Mutating a minibinder against a DUF4189 protein

The target is a DUF4189 domain-containing protein from Stenotrophomonas maltophilia: MSPRLLRSCWAEPAGQWHKTWGAIASSPSTNEAGVATGRATKEDAERVALEGCGMRAARDCRVLIAYRNQCAAWVVPQSQRNGARGGVASGKDLKEAIAQAQKICVDPAGTQCKVAYSACSEPVYEAF

The starting minibinder, our first template, is: DRAELARAAERLVRAMLREGVDFTKVVAFFSHGGRRDAVRAFARMIEWLKREGASPRLIRHAEALKRLMERSPDPQYVLDLFLSGVVAAILQQ

Computed backbone of the complex, before any changes:
């Protein structure tokens, strides 16, 4: 049953669901990282991820992805040789997010990349 | 309850050390519990990290954020800071 059907003809609900934002940030020079989920706005999710990435004084933190009401994954190569490249992606669920991140990730040894982080930014219920 | 906190801590440590990090259920649990429950969950997580041989740096990070959680009005923020450090530890291996 959709929330619109519950609201449109009868009674106001006592609260409502809000889709939430997540974000992932990194520092290429230090390999520091920051993550956020469950934030009300894109800007807040990005701020929290950047603060986490910078809490040990990295100065080149940048947002890799911001996502809303979805899942995200960050996968990394298991070997750190020339050509190694991590992957960050979002998707409708964890399986899709990981699969999309794996397509981007390059492990020079040819093995599957390791999942370093995955999460979903679930809706939250907020009472009036 | 204590059993749910122990299972949450075990899932977090297992994901972090072996399968990658999926904190959706752990985050939901910390978000619905009070501050005291979140602090207990951190304490259990630290016990599991030590038992599983996590680095001293990650353990110190978790202990510092447990102390911050004791005072913070925003437990989700503190959890995100913790998870940021976990991901960094994986990237810096």
């Amino acid at each position: 049953m959709s929330p619109r059907l519950l609201r449109s003809c009868w009674a106001e609900p006592a609260g409502q669901w809000h889709k939430t934002w997540g974000a992932i940030a990194s520092s290429p020079s230090t390999n520091e990282a920051g993550v956020a989920t469950g934030r009300a706005t894109k800007e807040d999710a990005e701020r929290v991820a950047l603060e986490g990435c910078g809490m040990r004084a990295a100065r080149d933190c940048r947002v890799l992805i911001a996502y809303r009401n979805q899942c995200a994954a960050w996968v990394v190569p298991q070997s750190q040789r020339n050509g190694a490249r991590g992957g960050v992606a979002s998707g409708k669920d964890l399986k899709e997010a990981i699969a999309q991140a794996q397509k981007i990730c390059v492990d020079p040894a040819g093995t599957q990349c390791k999942v370093a982080y995955s999460a979903c930014s679930e809706p939250v219920y907020e009472a009036f | 309850d204590r059993a749910e906190l122990a299972r949450a801590a075990e899932r977090l440590v297992r994901a972090m050390l072996r399968e990658g990090v999926d904190f959706t259920k752990v985050v939901a649990f910390f978000s619905h519990g009070g501050r005291r429950d979140a602090v207990r969950a951190f304490a259990r997580m630290i016990e599991w990290l030590k038992r599983e041989g996590a680095s001293p740096r990650l353990i110190r990070h978790a202990e510092a954020l447990k102390r911050l959680m004791e005072r913070s009005p925003d437990p989700q923020y503190v959890l995100d800071l913790f998870l940021s450090g976990v991901v960094a530890a994986i990237l810096q291996q």

Every structure and binding outcome here is computed rather than measured.

Is a variant with threonine in place of Val21 predicted to be the better binder? No, it is comparable, and the template stays. This loop residue gives up the target's Tyr117 and its hydrogen bonds to Ser118, settling against Val115 instead, apparently an even trade.

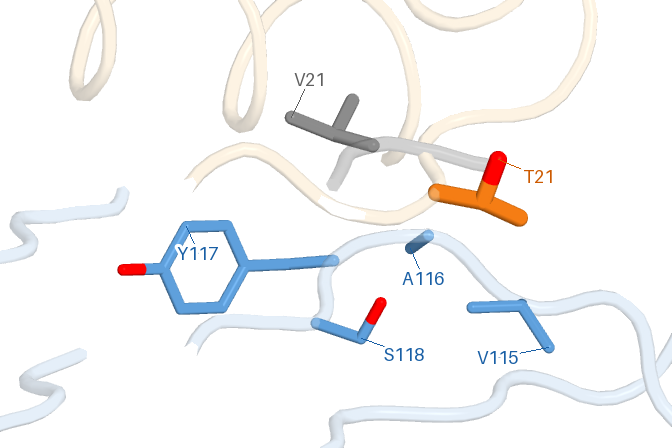
Threonine (orange) in place of Val21 (gray), with target residues Val115 through Ser118 in blue. Each close-up shows one of several predicted models, with close polar atoms joined by dashes; the text goes by what most predictions agree on, which may be fewer bonds.

Does aspartate in place of Glu19 compromise predicted binding? No, it matches the template and is set aside. Neither acidic side chain makes lasting contact with the target from this spot in helix 1.

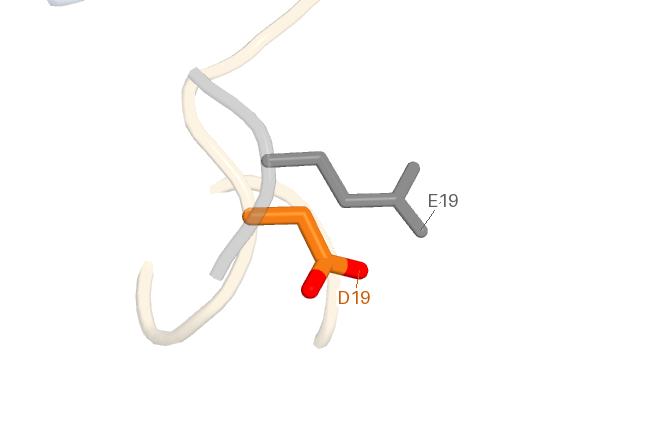
Aspartate in place of Glu19, with no target residue near enough to draw.

Does asparagine in place of Val87 impair modelled binding? Yes, severely. From helix 5, valine nestles against the target's Ala33, Trp74 and Tyr117, whereas asparagine rests only on Ala116. Hydrogen bonds to target Ser118 and Cys120 also disappear. A polar amide probably suits this hydrophobic patch poorly.

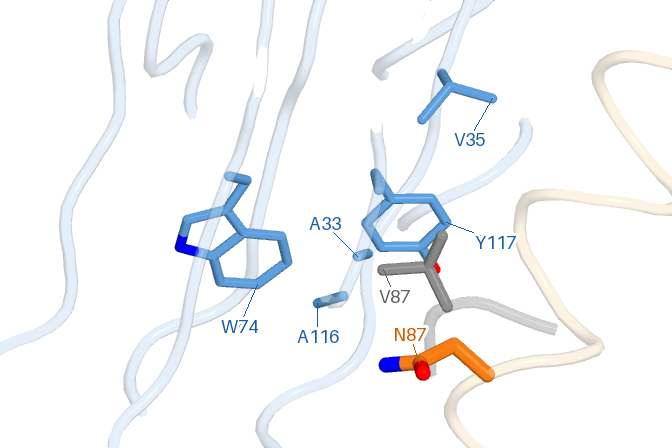
Asparagine in place of Val87, with target Ala33, Trp74, Ala116 and Tyr117.

Would tyrosine in place of Val87 and glutamine in place of Leu91 improve our hit? No, the prediction is a setback. Tyrosine meets the target's Trp74 and Ala116 but misses Ala33 and Tyr117, while glutamine abandons leucine's contacts with Asn31, Trp74 and Val76. Extra bulk, extra polarity or both could be responsible.

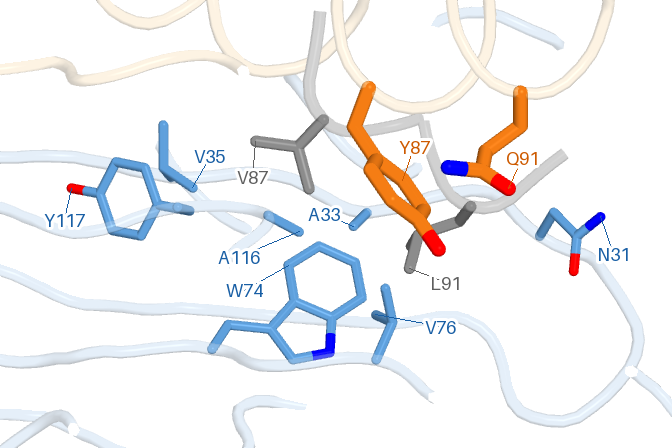
Tyrosine in place of Val87 and glutamine in place of Leu91, with target Asn31, Trp74 and Ala116.

Is a variant with alanine in place of Ser31 and glutamate in place of His32 predicted to bind better? Yes, far better, and it becomes the template. Neither original helix 2 residue engages the target steadily. Now the binder shifts, its Ala31 grazing target Leu94 and Ser118 through Cys120, and its Val27 meeting target Tyr117. The glutamate finds no regular partner, and some older contacts lapse. Helix 2 may sit better, but neither mutation can be credited alone.

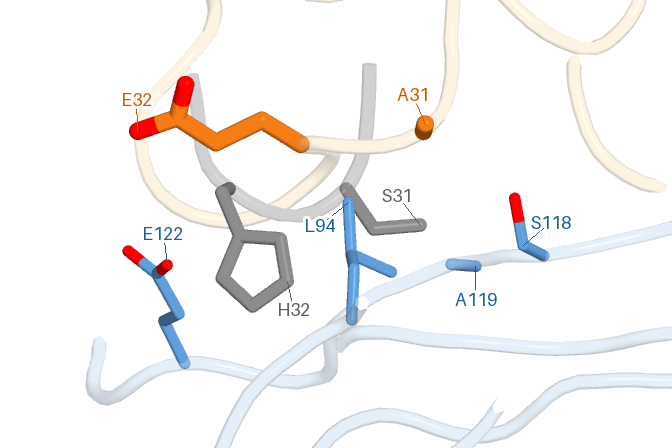
Alanine in place of Ser31 and glutamate in place of His32, old binder overlaid on the new pose, with target Leu94 and Ser118.

Does asparagine in place of Gln92 compromise predicted binding? Yes, badly. Glutamine, on helix 5, lies against the target's Asn31 and hydrogen-bonds to its Glu32 and Thr30 backbone. Asparagine bonds only to the Asn31 backbone, and the binder shifts. Being a carbon shorter, it probably cannot reach the same partners.

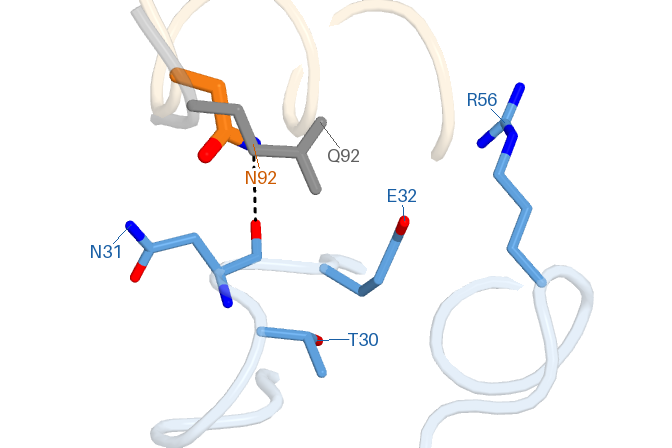
Asparagine in place of Gln92, with target Thr30, Asn31 and Glu32.

Does aspartate in place of Gly34 impair computed binding? Yes, greatly. The loop glycine skims the target's Cys120 and Glu122, while aspartate holds no contact and the binder moves, taking its Val27 off target Tyr117. The loop may need glycine's flexibility, or Glu122 may repel the new charge.

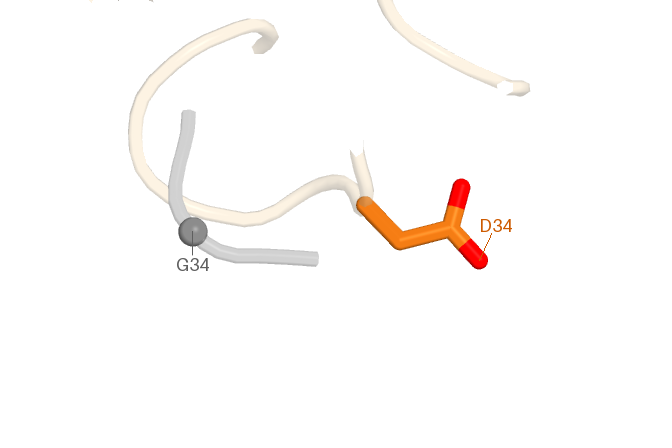
Aspartate in place of Gly34, old binder overlaid on the new pose, with no target residue in range.

Would glutamate in place of Val87 and glycine in place of Leu91 improve on the template? No, this is a large predicted setback. Glutamate retains only the target's Tyr117, and glycine merely brushes Asn31, so both lose Trp74. The binder shifts, and its Gln92 loses hydrogen bonds. Stripping hydrophobic side chains from helix 5 is the likely cause.

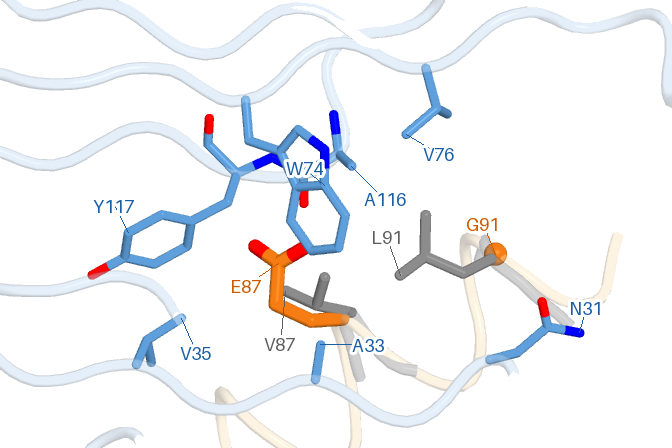
Glutamate in place of Val87 and glycine in place of Leu91, with target Asn31, Trp74 and Tyr117.

Are threonine in place of Asp80 and lysine in place of Gln92 predicted to make a better binder? No, a comparable one, so the template stands. Threonine, on helix 5, loses a hydrogen bond to the target's Thr37 backbone but touches Val35 and Val48. Lysine trades glutamine's hydrogen bonds for a salt bridge to target Glu32, close to the like-charged Arg56. Its length may preserve a reach that asparagine lacks.

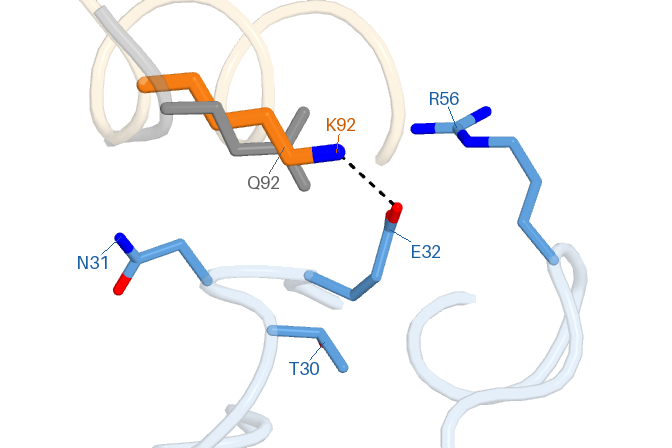
Lysine in place of Gln92, with target Asn31, Glu32 and Arg56.

Does glutamine in place of Arg35 compromise modelled binding? No, it is an improvement and becomes the template. Arginine has no steady partner, but glutamine rests against the target's Thr37 and makes a backbone hydrogen bond with Glu122. Next door, binder Arg36 gains contact with target Trp17. The smaller, neutral side chain may let this loop settle closer.

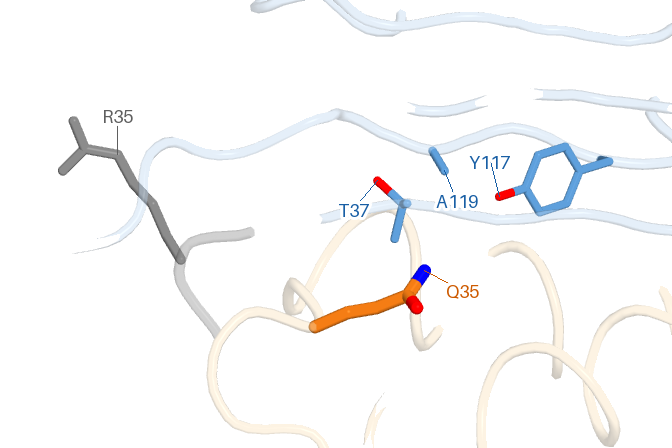
Glutamine in place of Arg35, old binder overlaid on the new pose, with target Thr37, Tyr117 and Ala119.

Does valine in place of Thr24 impair predicted binding? No, it is left intact, and the template is unchanged. These similarly shaped residues only graze the target's Val115 from helix 2, so the hydroxyl seems dispensable.

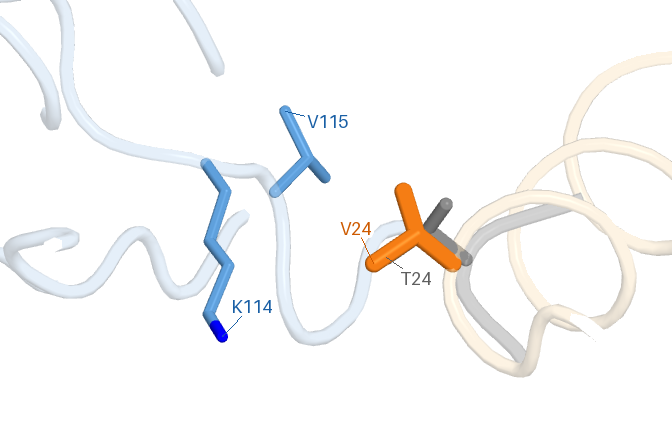
Valine in place of Thr24, with target Lys114 and Val115.

Would isoleucine in place of Tyr77 and tryptophan in place of Ile90 improve our hit? No, this helix 5 pair is a lateral change in the model and is not kept. Isoleucine retains the target's Val48 but cannot hydrogen-bond to Glu51. The larger tryptophan adds target Val76 to Lys114 and Ala116. Gains and losses may cancel.

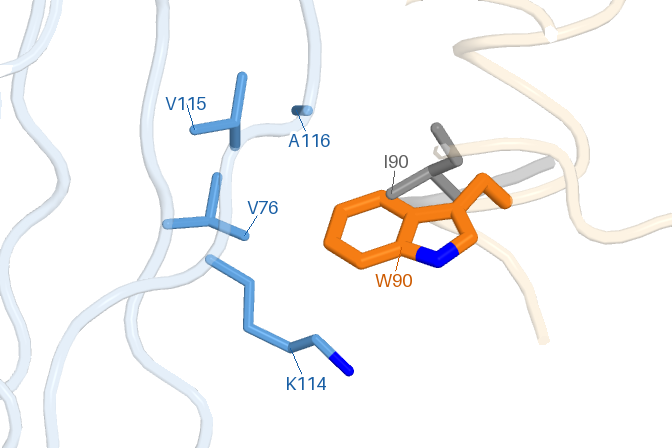
Tryptophan in place of Ile90, with target Val76, Lys114 and Ala116.

Is a variant with isoleucine in place of Arg36 and tryptophan in place of Asp74 predicted to bind better? No, worse. Arginine lies across the target's Trp17 and Val124, pairs with Glu122 and hydrogen-bonds to the Pro123 backbone, while isoleucine just skims Glu122. Tryptophan forfeits aspartate's salt bridge to target Arg39. Both loop positions lose a complementary charge, and either loss could matter.

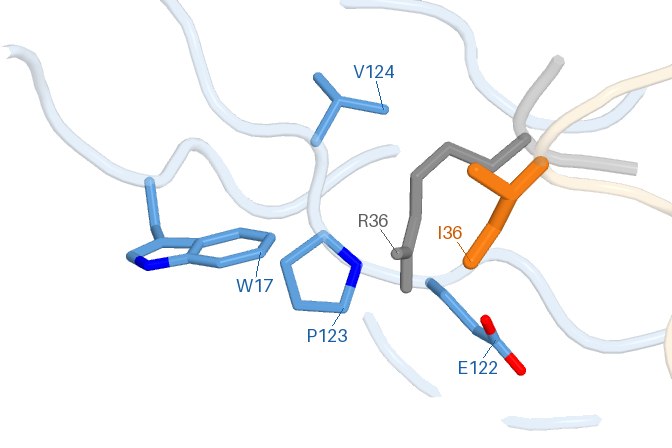
Isoleucine in place of Arg36, with target Trp17, Glu122, Pro123 and Val124.

Do threonine in place of Glu10 and leucine in place of Ala31 compromise computed binding? No, they match the template, which stays. On helix 1, threonine, like glutamate, hardly reaches the target's Arg56. Leucine keeps alanine's partners, target Leu94 and Ser118, while binder Gln35 loses its contacts. The added bulk seems tolerated without benefit.

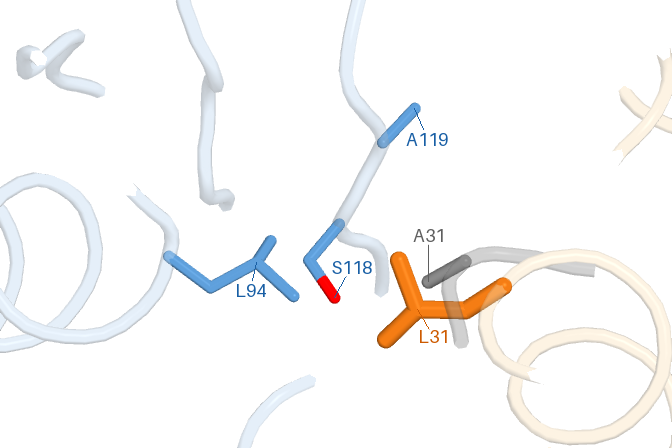
Leucine in place of Ala31, with target Leu94, Ser118 and Ala119.

Do aspartate in place of Glu10 and alanine in place of Asp80 impair predicted binding? No, it holds level, and neither is adopted. The new aspartate forms a salt bridge with the target's Arg56, while the small alanine loses Ala36 and only brushes Val35 and Val48. One change may offset the other.

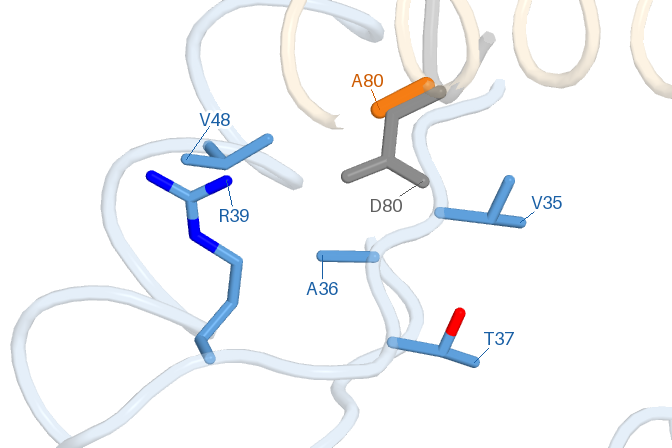
Alanine in place of Asp80, with target Val35, Ala36 and Val48.

Would threonine in place of Gln93 improve on the template? No, it is a predicted sideways step and is dropped. At the binder's very end, either residue makes only glancing contact with the target's Lys114.

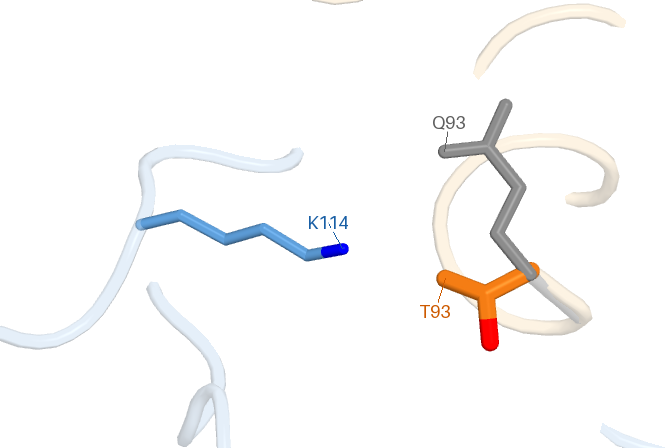
Threonine in place of Gln93, with target Lys114.

Are glutamate in place of Asp74 and proline in place of Ser84 predicted to make a better binder? No, a worse one. Glutamate loses the salt bridge to target Arg39, though binder Asp80 picks one up. Proline keeps the target's Gly34 and trades Gly52 for Met55, but lacks serine's hydrogen bond to the Val35 backbone. It may also strain helix 5, although the mutations' effects cannot be separated.

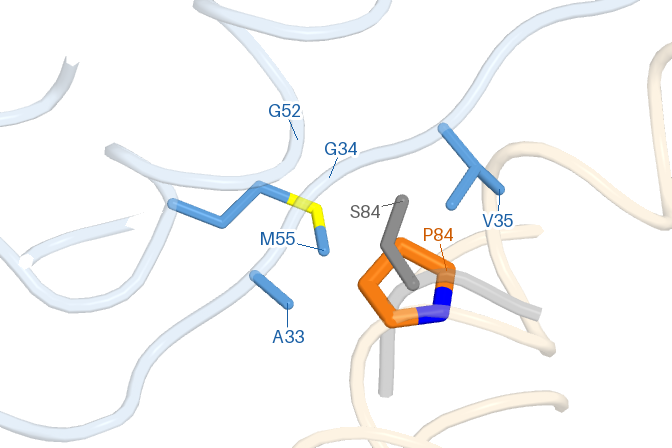
Proline in place of Ser84, with target Gly34, Val35, Gly52 and Met55.

Does methionine in place of Glu10 compromise modelled binding? No, it ties with the template and is not kept. Where glutamate grazes the target's Arg56, the flexible, nonpolar methionine lies against both Met55 and Arg56. The contacts do not explain why this brings no gain.

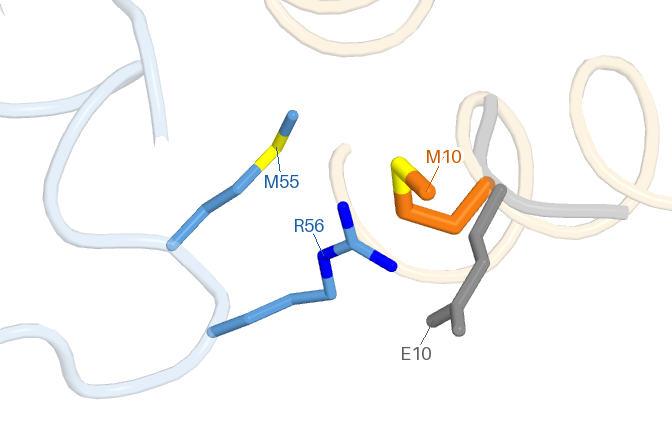
Methionine in place of Glu10, with target Met55 and Arg56.

Do leucine in place of Phe23 and proline in place of Ala38 impair predicted binding? No, it is preserved, and the template stays. These positions, in helices 2 and 3, have no lasting target contact before or after, and changes elsewhere appear to balance.

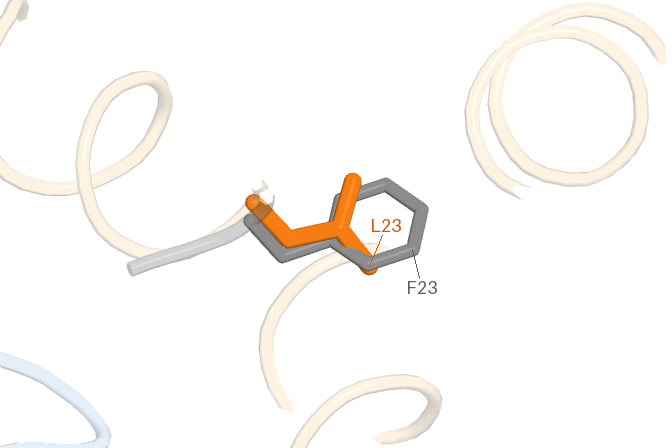
Leucine in place of Phe23, with no target residue near enough to draw.

The best design, predicted to bind far better than the start, carries alanine in place of Ser31, glutamate in place of His32 and glutamine in place of Arg35: DRAELARAAERLVRAMLREGVDFTKVVAFFAEGGQRDAVRAFARMIEWLKREGASPRLIRHAEALKRLMERSPDPQYVLDLFLSGVVAAILQQ

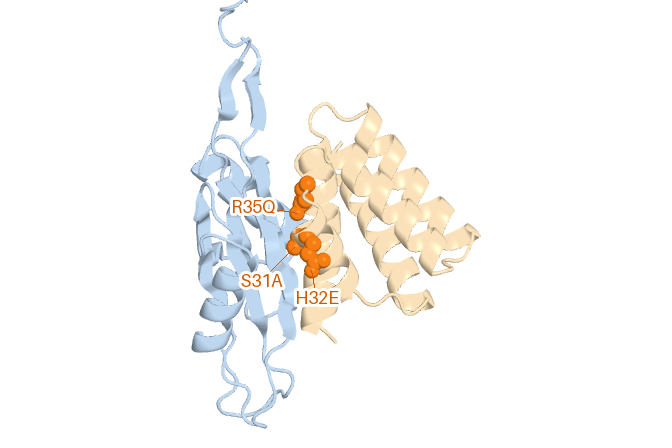
The final complex, with the target pale blue, the binder pale orange and the mutated side chains as orange spheres.

The predictions favor a binder whose helix 5 carries the core of the interface. Its Val87 and Leu91 supply aliphatic side chains for the patch around target Trp74, and every variant that makes them more polar fares worse. Binder Ser84 offers a small hydrogen-bond donor to the target's Val35 backbone, and position 92 seems to need a polar side chain long enough to reach target Glu32.

Beyond that helix, the models favor the binder's Ala31 and Glu32 as a pair, followed by a loop with glycine at 34, neutral glutamine at 35 and arginine at 36, facing target Glu122. Binder Asp74 complements target Arg39. They disfavor aspartate at 34 and asparagine at 92. Proline at 84 and replacements for Arg36 or Asp74 also look best avoided, though that evidence comes only from paired mutations.